User: The target is a DUF721 domain-containing protein from Chlamydiota.

Target sequence: MSKPYSRTSRSYDGTEVTSHHINDLLPNVLSKIGKAYEQRSDLILAMWPIIIGPKLSALTQAVSFSSGVLVVKVKNSTLYSLLSQNDKPRLLSQLRQKFPRVEIKTILFRIG

Starting minibinder sequence: HKIKMSEDEVIDAIILIIIRLFRPPPTPEQEKAMESAIDALKKNGLYDEYEKALEGNEEAIEKFLEKLAEYLQ

The predicted pose of the binder on its target:
């Protein structure tokens, strides 16, 4: 039985590397903005593609952040189940790491 | 004139570059932020740096983000 794969697909030719690079740079820029980004829920929503990755960001849409709840619409019911059951703690941790001064209570996934 | 960007203009520009590089569907609020960012980048002479960053070169993206932090006032 052979190993299933190599991950050197053309569909990954720059977007994942760019996502990692931006992840490394953004904390420095955000720290210089101070507290202004704490009230910018549109910035928090914009981070979703960086957190979830470029492939899955095409199947999801961060639509609101209010009262500590990030609402993400998911177009695929199988993906909805996987995100809700398996990935939520990791995704929450990554969001909290990027925005330590913002209270992020949960991510609410919805089909739509 | 002096080149200075407000905190909100820098945030708008960060939203702009992320959405243009990763192409998620923008919310209506993000669309407004992107329009405001483009205006601010043009006013502050940073539009060429932004366009270079859109080519996806990591060094150009780093330079663009560093310029945003440098222009912050």
């Amino acid at each position: 039985m052979s190993k299933p794969y190599s991950r050197t697909s053309r569909s990954y030719d720059g977007t994942e590397v760019t996502s990692h690079h931006i992840n490394d740079l953004l904390p420095n820029v955000l720290s210089k903005i101070g507290k202004a980004y704490e009230q910018r829920s549109d910035l928090i929503l914009a981070m979703w593609p960086i957190i979830i990755g470029p492939k899955l960001s095409a199947l999801t849409q961060a639509v609101s952040f209010s009262s500590g709840v990030l609402v993400v619409k998911v177009k695929n019911s199988t993906l909805y189940s996987l995100l809700s059951q398996n990935d939520k703690p990791r995704l929450l941790s990554q969001l909290r790491q990027k925005f330590p001064r913002v209270e992020i209570k949960t991510i609410l996934f919805r089909i739509g | 004139h002096k080149i200075k960007m407000s905190e909100d203009e820098v945030i708008d520009a960060i939203i702009l570059i992320i959405i243009r590089l990763f192409r998620p569907p923008p919310t209506p609020e993000q669309e407004k932020a992107m329009e405001s960012a483009i205006d601010a980048l043009k006013k502050n002479g940073l539009y060429d740096e932004y366009e270079k960053a859109l080519e996806g070169n990591e060094e150009a993206i780093e330079k663009f983000l560093e310029k945003l932090a440098e222009y912050l006032q």

All structures here, and all verdicts on whether binding rises, falls or holds, are computed rather than measured.

The first trial is A69F. In the binder's fourth helix, A69 only grazes target V29 and K32. What does a larger side chain do there?

Model: The variant is expected to bind about as well as the starting design. F69 rests against target K32, but a ring against a flexible lysine apparently adds little. The starting design remains the parent, meaning the best design so far, on which each trial is built.

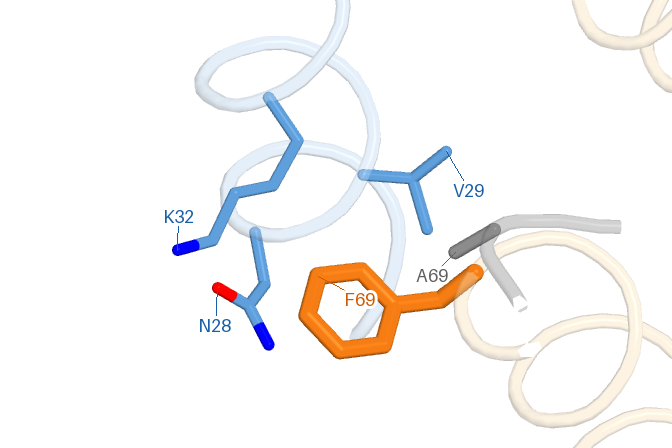
A69F near target N28, V29 and K32, with the old side chain in gray, the new one in orange and target residues in blue. Here and below, any dashes link polar atoms that lie close in one sampled model; the description keeps to bonds found in a majority of the models.

User: What about I15H+P24F? Binder I15, in the first helix, lies against target D42, L43 and A46, while loop residue P24 touches target P49.

Model: This is expected to be a much weaker binder, and it is dropped. No reliable bound arrangement emerges, so the new contacts are unknown. Polar histidine may suit the surface around target L43 poorly, or losing proline may loosen the loop, but the two effects cannot be separated.

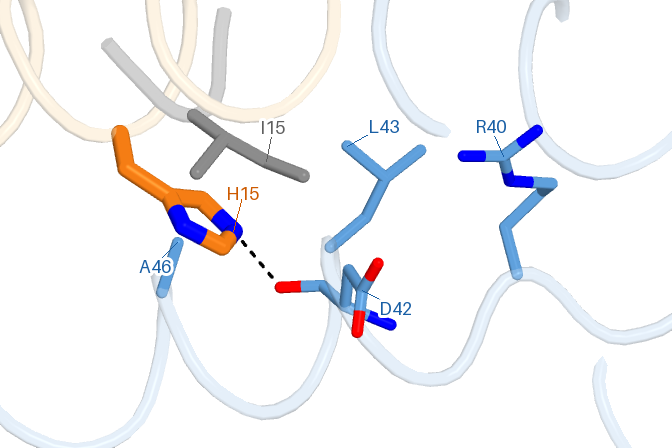
I15H beside target R40, D42, L43 and A46.

User: How does I18H+T27F fare? In the binder's first helix, I18 contacts target I50, and T27 in the loop just brushes target L45, A62 and V63.

Model: A far weaker binder is expected, so the parent stays. The variant cannot be placed on the target with confidence. Histidine could spoil a hydrophobic pairing of two isoleucines, though the bulky ring in the loop might also be responsible.

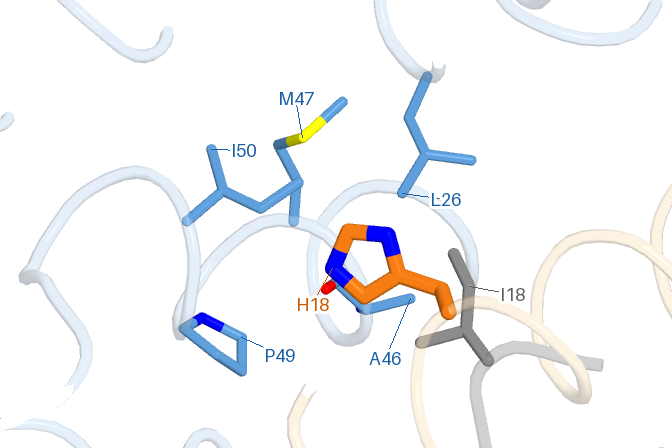
I18H among target L26, A46, M47, P49 and I50.

User: Next is F22P+E29D. Binder F22, in the first helix, touches target T15, T18, S19, I22, P49 and I50. Binder E29, in the second, scarcely reaches target D42.

Model: The pair is expected to make a much weaker binder and is set aside. Its position on the target is uncertain. Proline removes a broad aromatic surface and tends to disrupt helices, making it the likelier cause, although E29D is not tested alone.

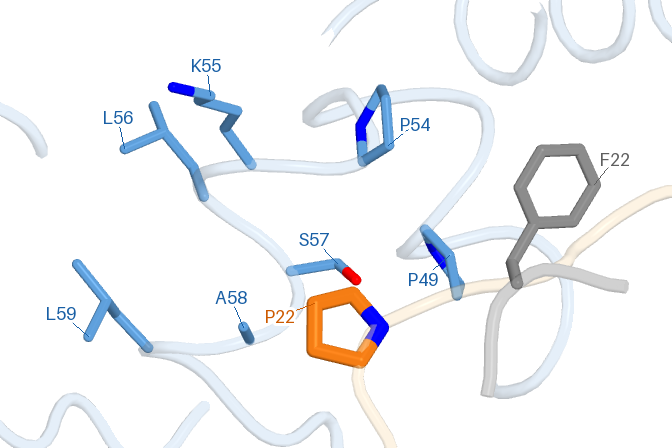
F22P, with the variant overlaid on the parent's pose, shown with target P49 and P54 through L59.

User: And I14M+Q30Y? In the binder's first helix, I14 sits against target L26 and L43. In its second, Q30 touches target D42 and hydrogen-bonds to that residue's backbone.

Model: The parent is kept, because this is expected to be a far weaker binder. M14 now meets target V29 and L30, while Y30 touches target L45 and A46 and hydrogen-bonds to the L45 backbone. Binder I18 picks up target L26, but binder F22 loses target T15, and binder E58 loses its backbone hydrogen bond to target H21. Such scattered changes suggest that the binder shifts into a poorer fit.

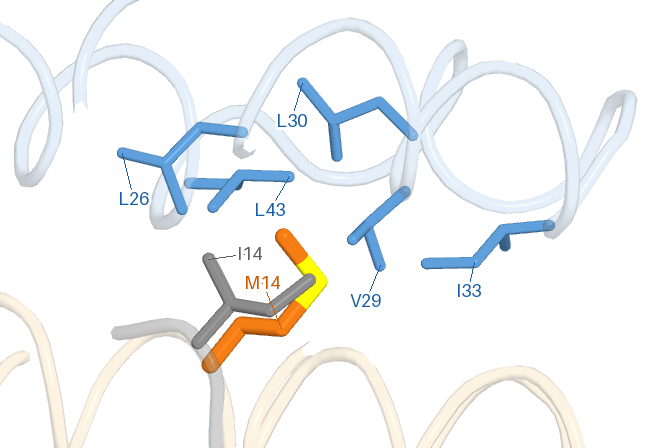
I14M with target L26, V29, L30, I33 and L43.

User: What does F22N do alone? It replaces the binder ring that lies between target T15, T18, S19, I22, P49 and I50.

Model: It is expected to give a much weaker binder, and is not kept. N22 hydrogen-bonds to target S19, and binder I18 gains contact with target A46, but the ring's packing is gone. A small polar group probably cannot replace a large surface spanning separate stretches of the target.

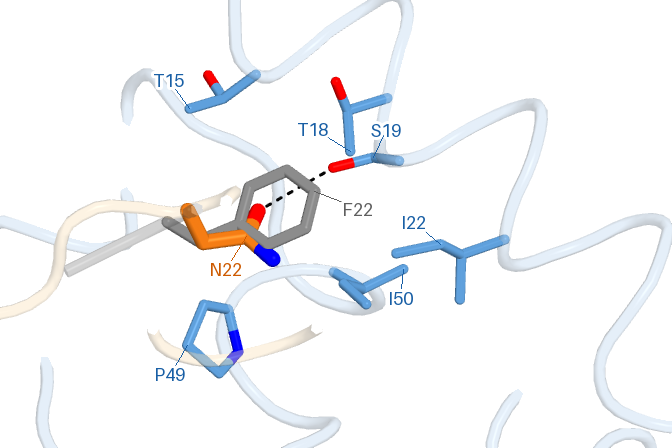
F22N surrounded by target T15, T18, S19, I22, P49 and I50.

User: Consider E7P+A33S. Binder E7, early in the first helix, leans on target I33 and A36. Binder A33, in the second helix, lightly touches target R40 and D42.

Model: This variant is expected to be a stronger binder, and it becomes the parent. P7 keeps only the contact with target A36, while S33 hydrogen-bonds to target R40 and D42. A small hydroxyl plausibly suits that charged patch, and proline is often tolerated near the start of a helix. Either replacement, or both, could supply the gain.

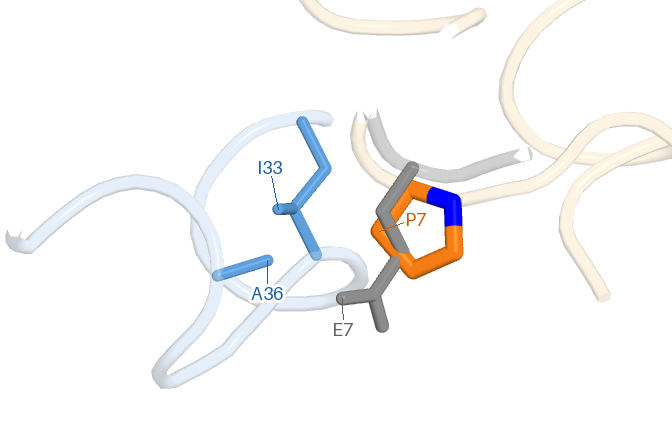
E7P next to target I33 and A36.

User: What happens with D8R+E58S? In the binder's first helix, D8 forms a salt bridge with target R40. In its fourth, E58 touches target V17 and H21, with a backbone hydrogen bond to H21.

Model: The expectation is a much weaker binder than the new parent, so neither replacement carries forward. There is no dependable model of the complex. Arginine would turn attraction to target R40 into repulsion, and serine offers less packing surface than glutamate, so both may contribute.

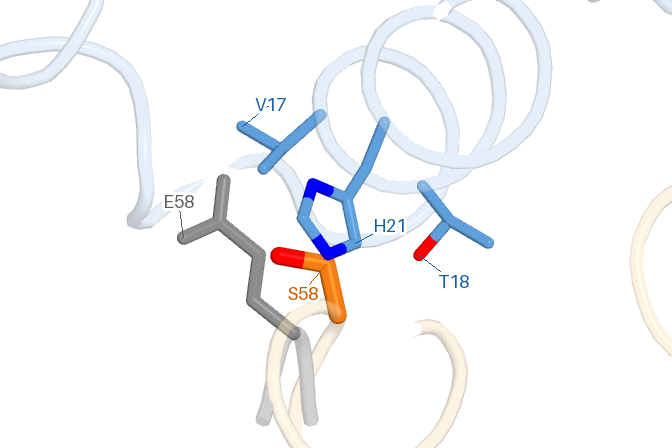
E58S, with the variant superimposed on the parent's pose, near target V17, T18 and H21.

User: How about I15L? The binder's isoleucine, which contacts target D42, L43 and A46, becomes its isomer.

Model: Despite the similar chemistry, this is expected to be a far weaker binder, and it is discarded. L15 retains target D42 and L43 but loses A46. Binder Q30 also loses its packing and hydrogen bond with target D42, and binder S33 its bond to target R40. Isoleucine's particular shape seems to let the neighboring polar contacts form.

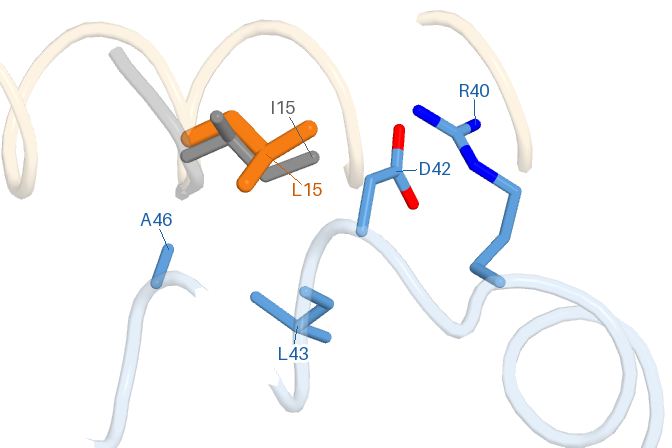
I15L alongside target R40, D42, L43 and A46.

User: What of D12S? In the binder's first helix, D12 makes a salt bridge with target R40 but also lies near the negative charge of target D42.

Model: Predicted binding is essentially unchanged, and the parent keeps D12. S12 hydrogen-bonds to target R40. Giving up the salt bridge may be roughly offset by this bond and by relief from the repulsion.

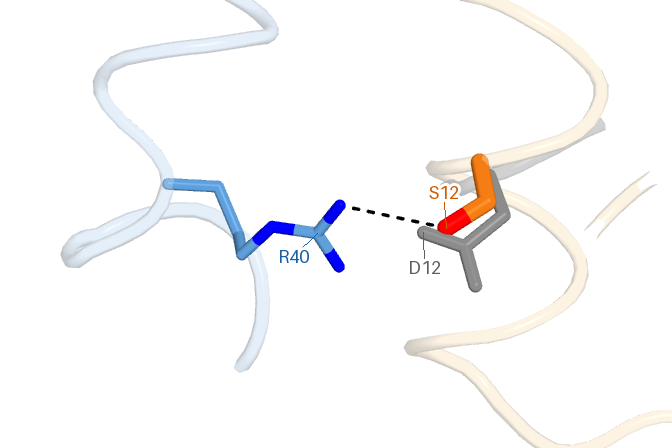
D12S facing target R40.

User: And D12E+Q30V? Binder D12 again starts paired with target R40 and close to D42, while binder Q30 touches target D42 and bonds to its backbone.

Model: Together they are expected to yield a much weaker binder, so the parent stands. E12 keeps the salt bridge and avoids the nearby like charge, but V30 only skims target D42 and L45. Binder I14 loses target L26, binder F22 loses target T18, and binder E58 loses its bond to target H21. Valine's side chain cannot make glutamine's hydrogen bond, a plausible cause, though the longer E12 may also displace the binder.

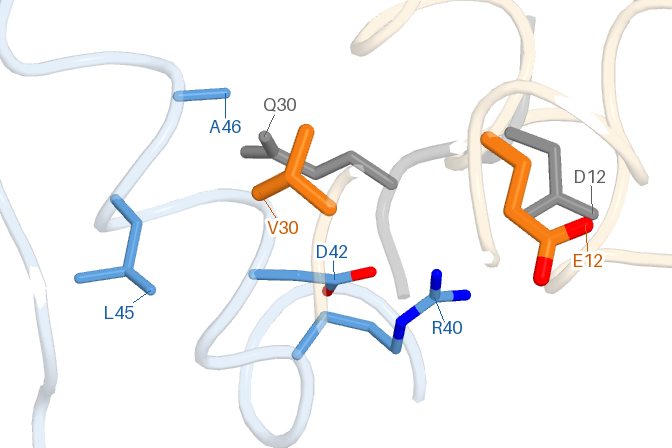
D12E+Q30V with target R40, D42, L45 and A46.

User: What does I11R do? Binder I11, in the first helix, nestles among target I33, A36, Y37, R40 and L43.

Model: A far weaker binder is expected, and I11 stays. No trustworthy binding geometry is found. Arginine would probably force a long, charged side chain into a largely hydrophobic site, right beside the positive target R40.

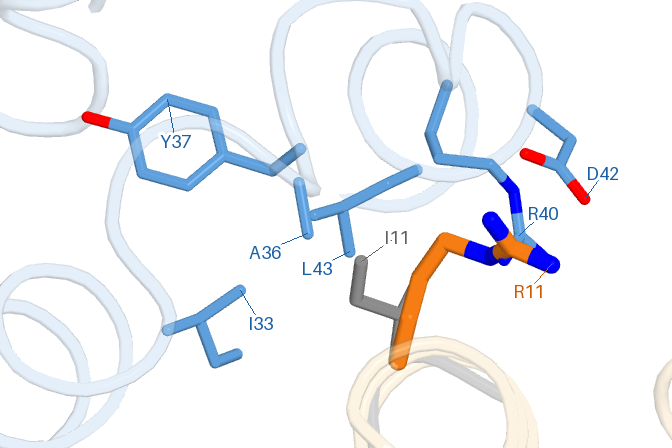
I11R, with the variant placed on the parent's pose, among target I33, A36, Y37, R40, D42 and L43.

User: How does L65F fare? Binder L65, in the fourth helix, rests on target L25.

Model: It is expected to be a stronger binder and takes over as the parent. F65 keeps target L25 and also reaches I22 and L26, although binder I61 loses contact with target T18. The larger ring likely covers the hydrophobic face of this target helix more fully.

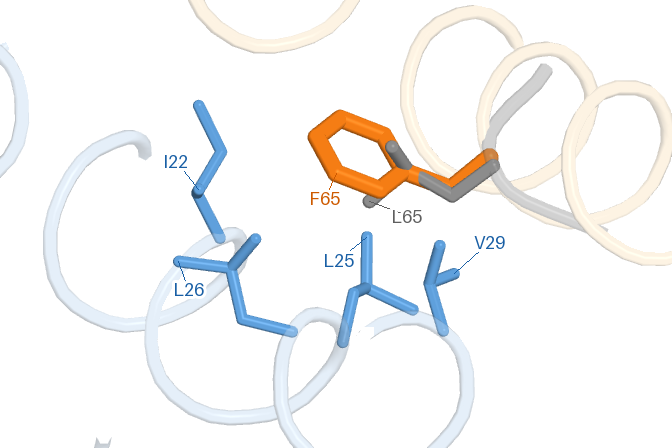
L65F against target I22, L25, L26 and V29.

User: What about P25S? In the parent, this binder loop proline makes only glancing contact with target Q61.

Model: The variant is expected to be a comparable binder, leaving the parent as it is. S25 likewise hardly meets target Q61, which suggests that neither side chain contributes much to the interface.

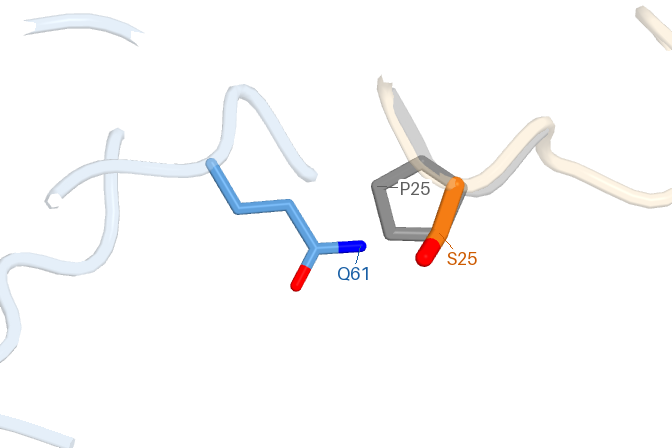
P25S near target Q61.

User: Consider I18L+F22Y. Binder I18 touches target I50, and binder F22 spans target T15, T18, S19, I22, P49 and I50.

Model: Neither a stronger nor a weaker binder is expected, so the pair is not adopted. L18 contacts target I22, A46, M47 and I50. Y22 keeps the ring's contacts except target T18, and hydrogen-bonds to the side chain and backbone of target S19. Binder I61 regains target T18, while binder P24 loses target P49. Keeping an aliphatic and an aromatic side chain probably preserves the fit, but the contacts do not explain why the additions bring no gain.

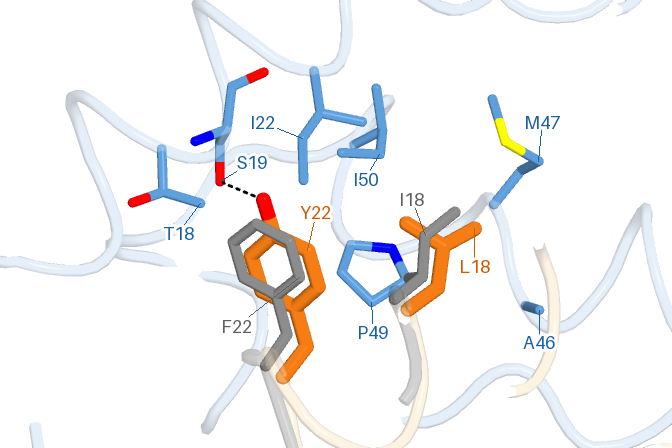
I18L+F22Y with target T18, S19, I22, A46, M47, P49 and I50.

User: And I11D+I15V? Binder I11 lies among target I33, A36, Y37, R40 and L43, and binder I15 against target D42, L43 and A46.

Model: This is expected to be a much weaker binder, and the parent is retained. How it would sit on the target is unresolved. Aspartate would bring a charge into a mostly nonpolar site, and valine would shorten a side chain whose shape seems important. Either could account for the loss.

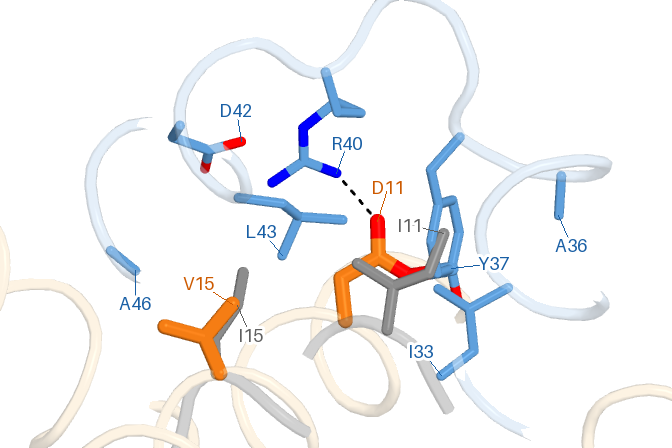
I11D+I15V amid target I33, A36, Y37, R40, D42, L43 and A46.

User: Which design is best overall?

Model: The one carrying E7P+A33S+L65F. It is expected to be a much stronger binder than the starting design, and its interface is predicted with confidence.

Final sequence: HKIKMSPDEVIDAIILIIIRLFRPPPTPEQEKSMESAIDALKKNGLYDEYEKALEGNEEAIEKFFEKLAEYLQ

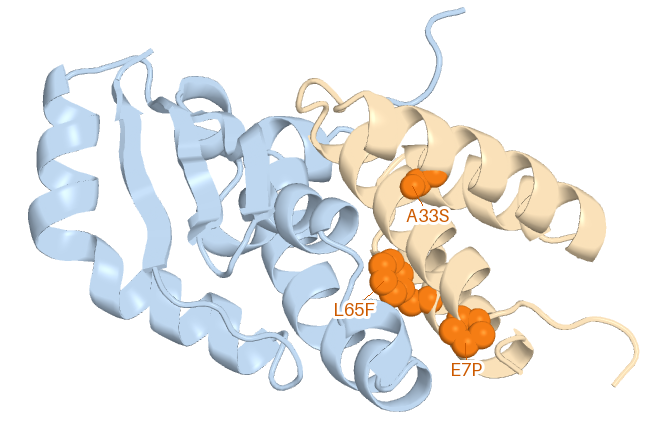
The whole final complex, with the target in pale blue, the binder in pale orange and side chains that differ from the start as orange spheres.

User: What does this target want from a binder?

Model: The predictions favor a hydrophobic face on the binder's first helix, with I11 among target I33, Y37 and L43, I14 on target L26 and L43, and I15 reaching target A46. They also favor an aliphatic side chain at binder position 18 and an aromatic ring at 22, where leucine and tyrosine together are tolerated. On the binder's fourth helix, phenylalanine at 65, covering target I22, L25 and L26, gives the only gain traceable to a single replacement.

Around target R40 and D42, the favored design is polar. Binder D8 and D12 supply salt bridges, though serine serves about as well at 12, and binder Q30 and S33 supply hydrogen bonds. The benefit of S33 cannot be separated from that of P7. Binder positions 25 and 69 appear peripheral.

The predictions argue against arginine at binder position 11, asparagine at 22 and even leucine at 15. Less certainly, because the replacements come in pairs, they discourage aspartate at 11, histidine at 15 or 18, proline at 22, charge reversal at 8 and giving up Q30.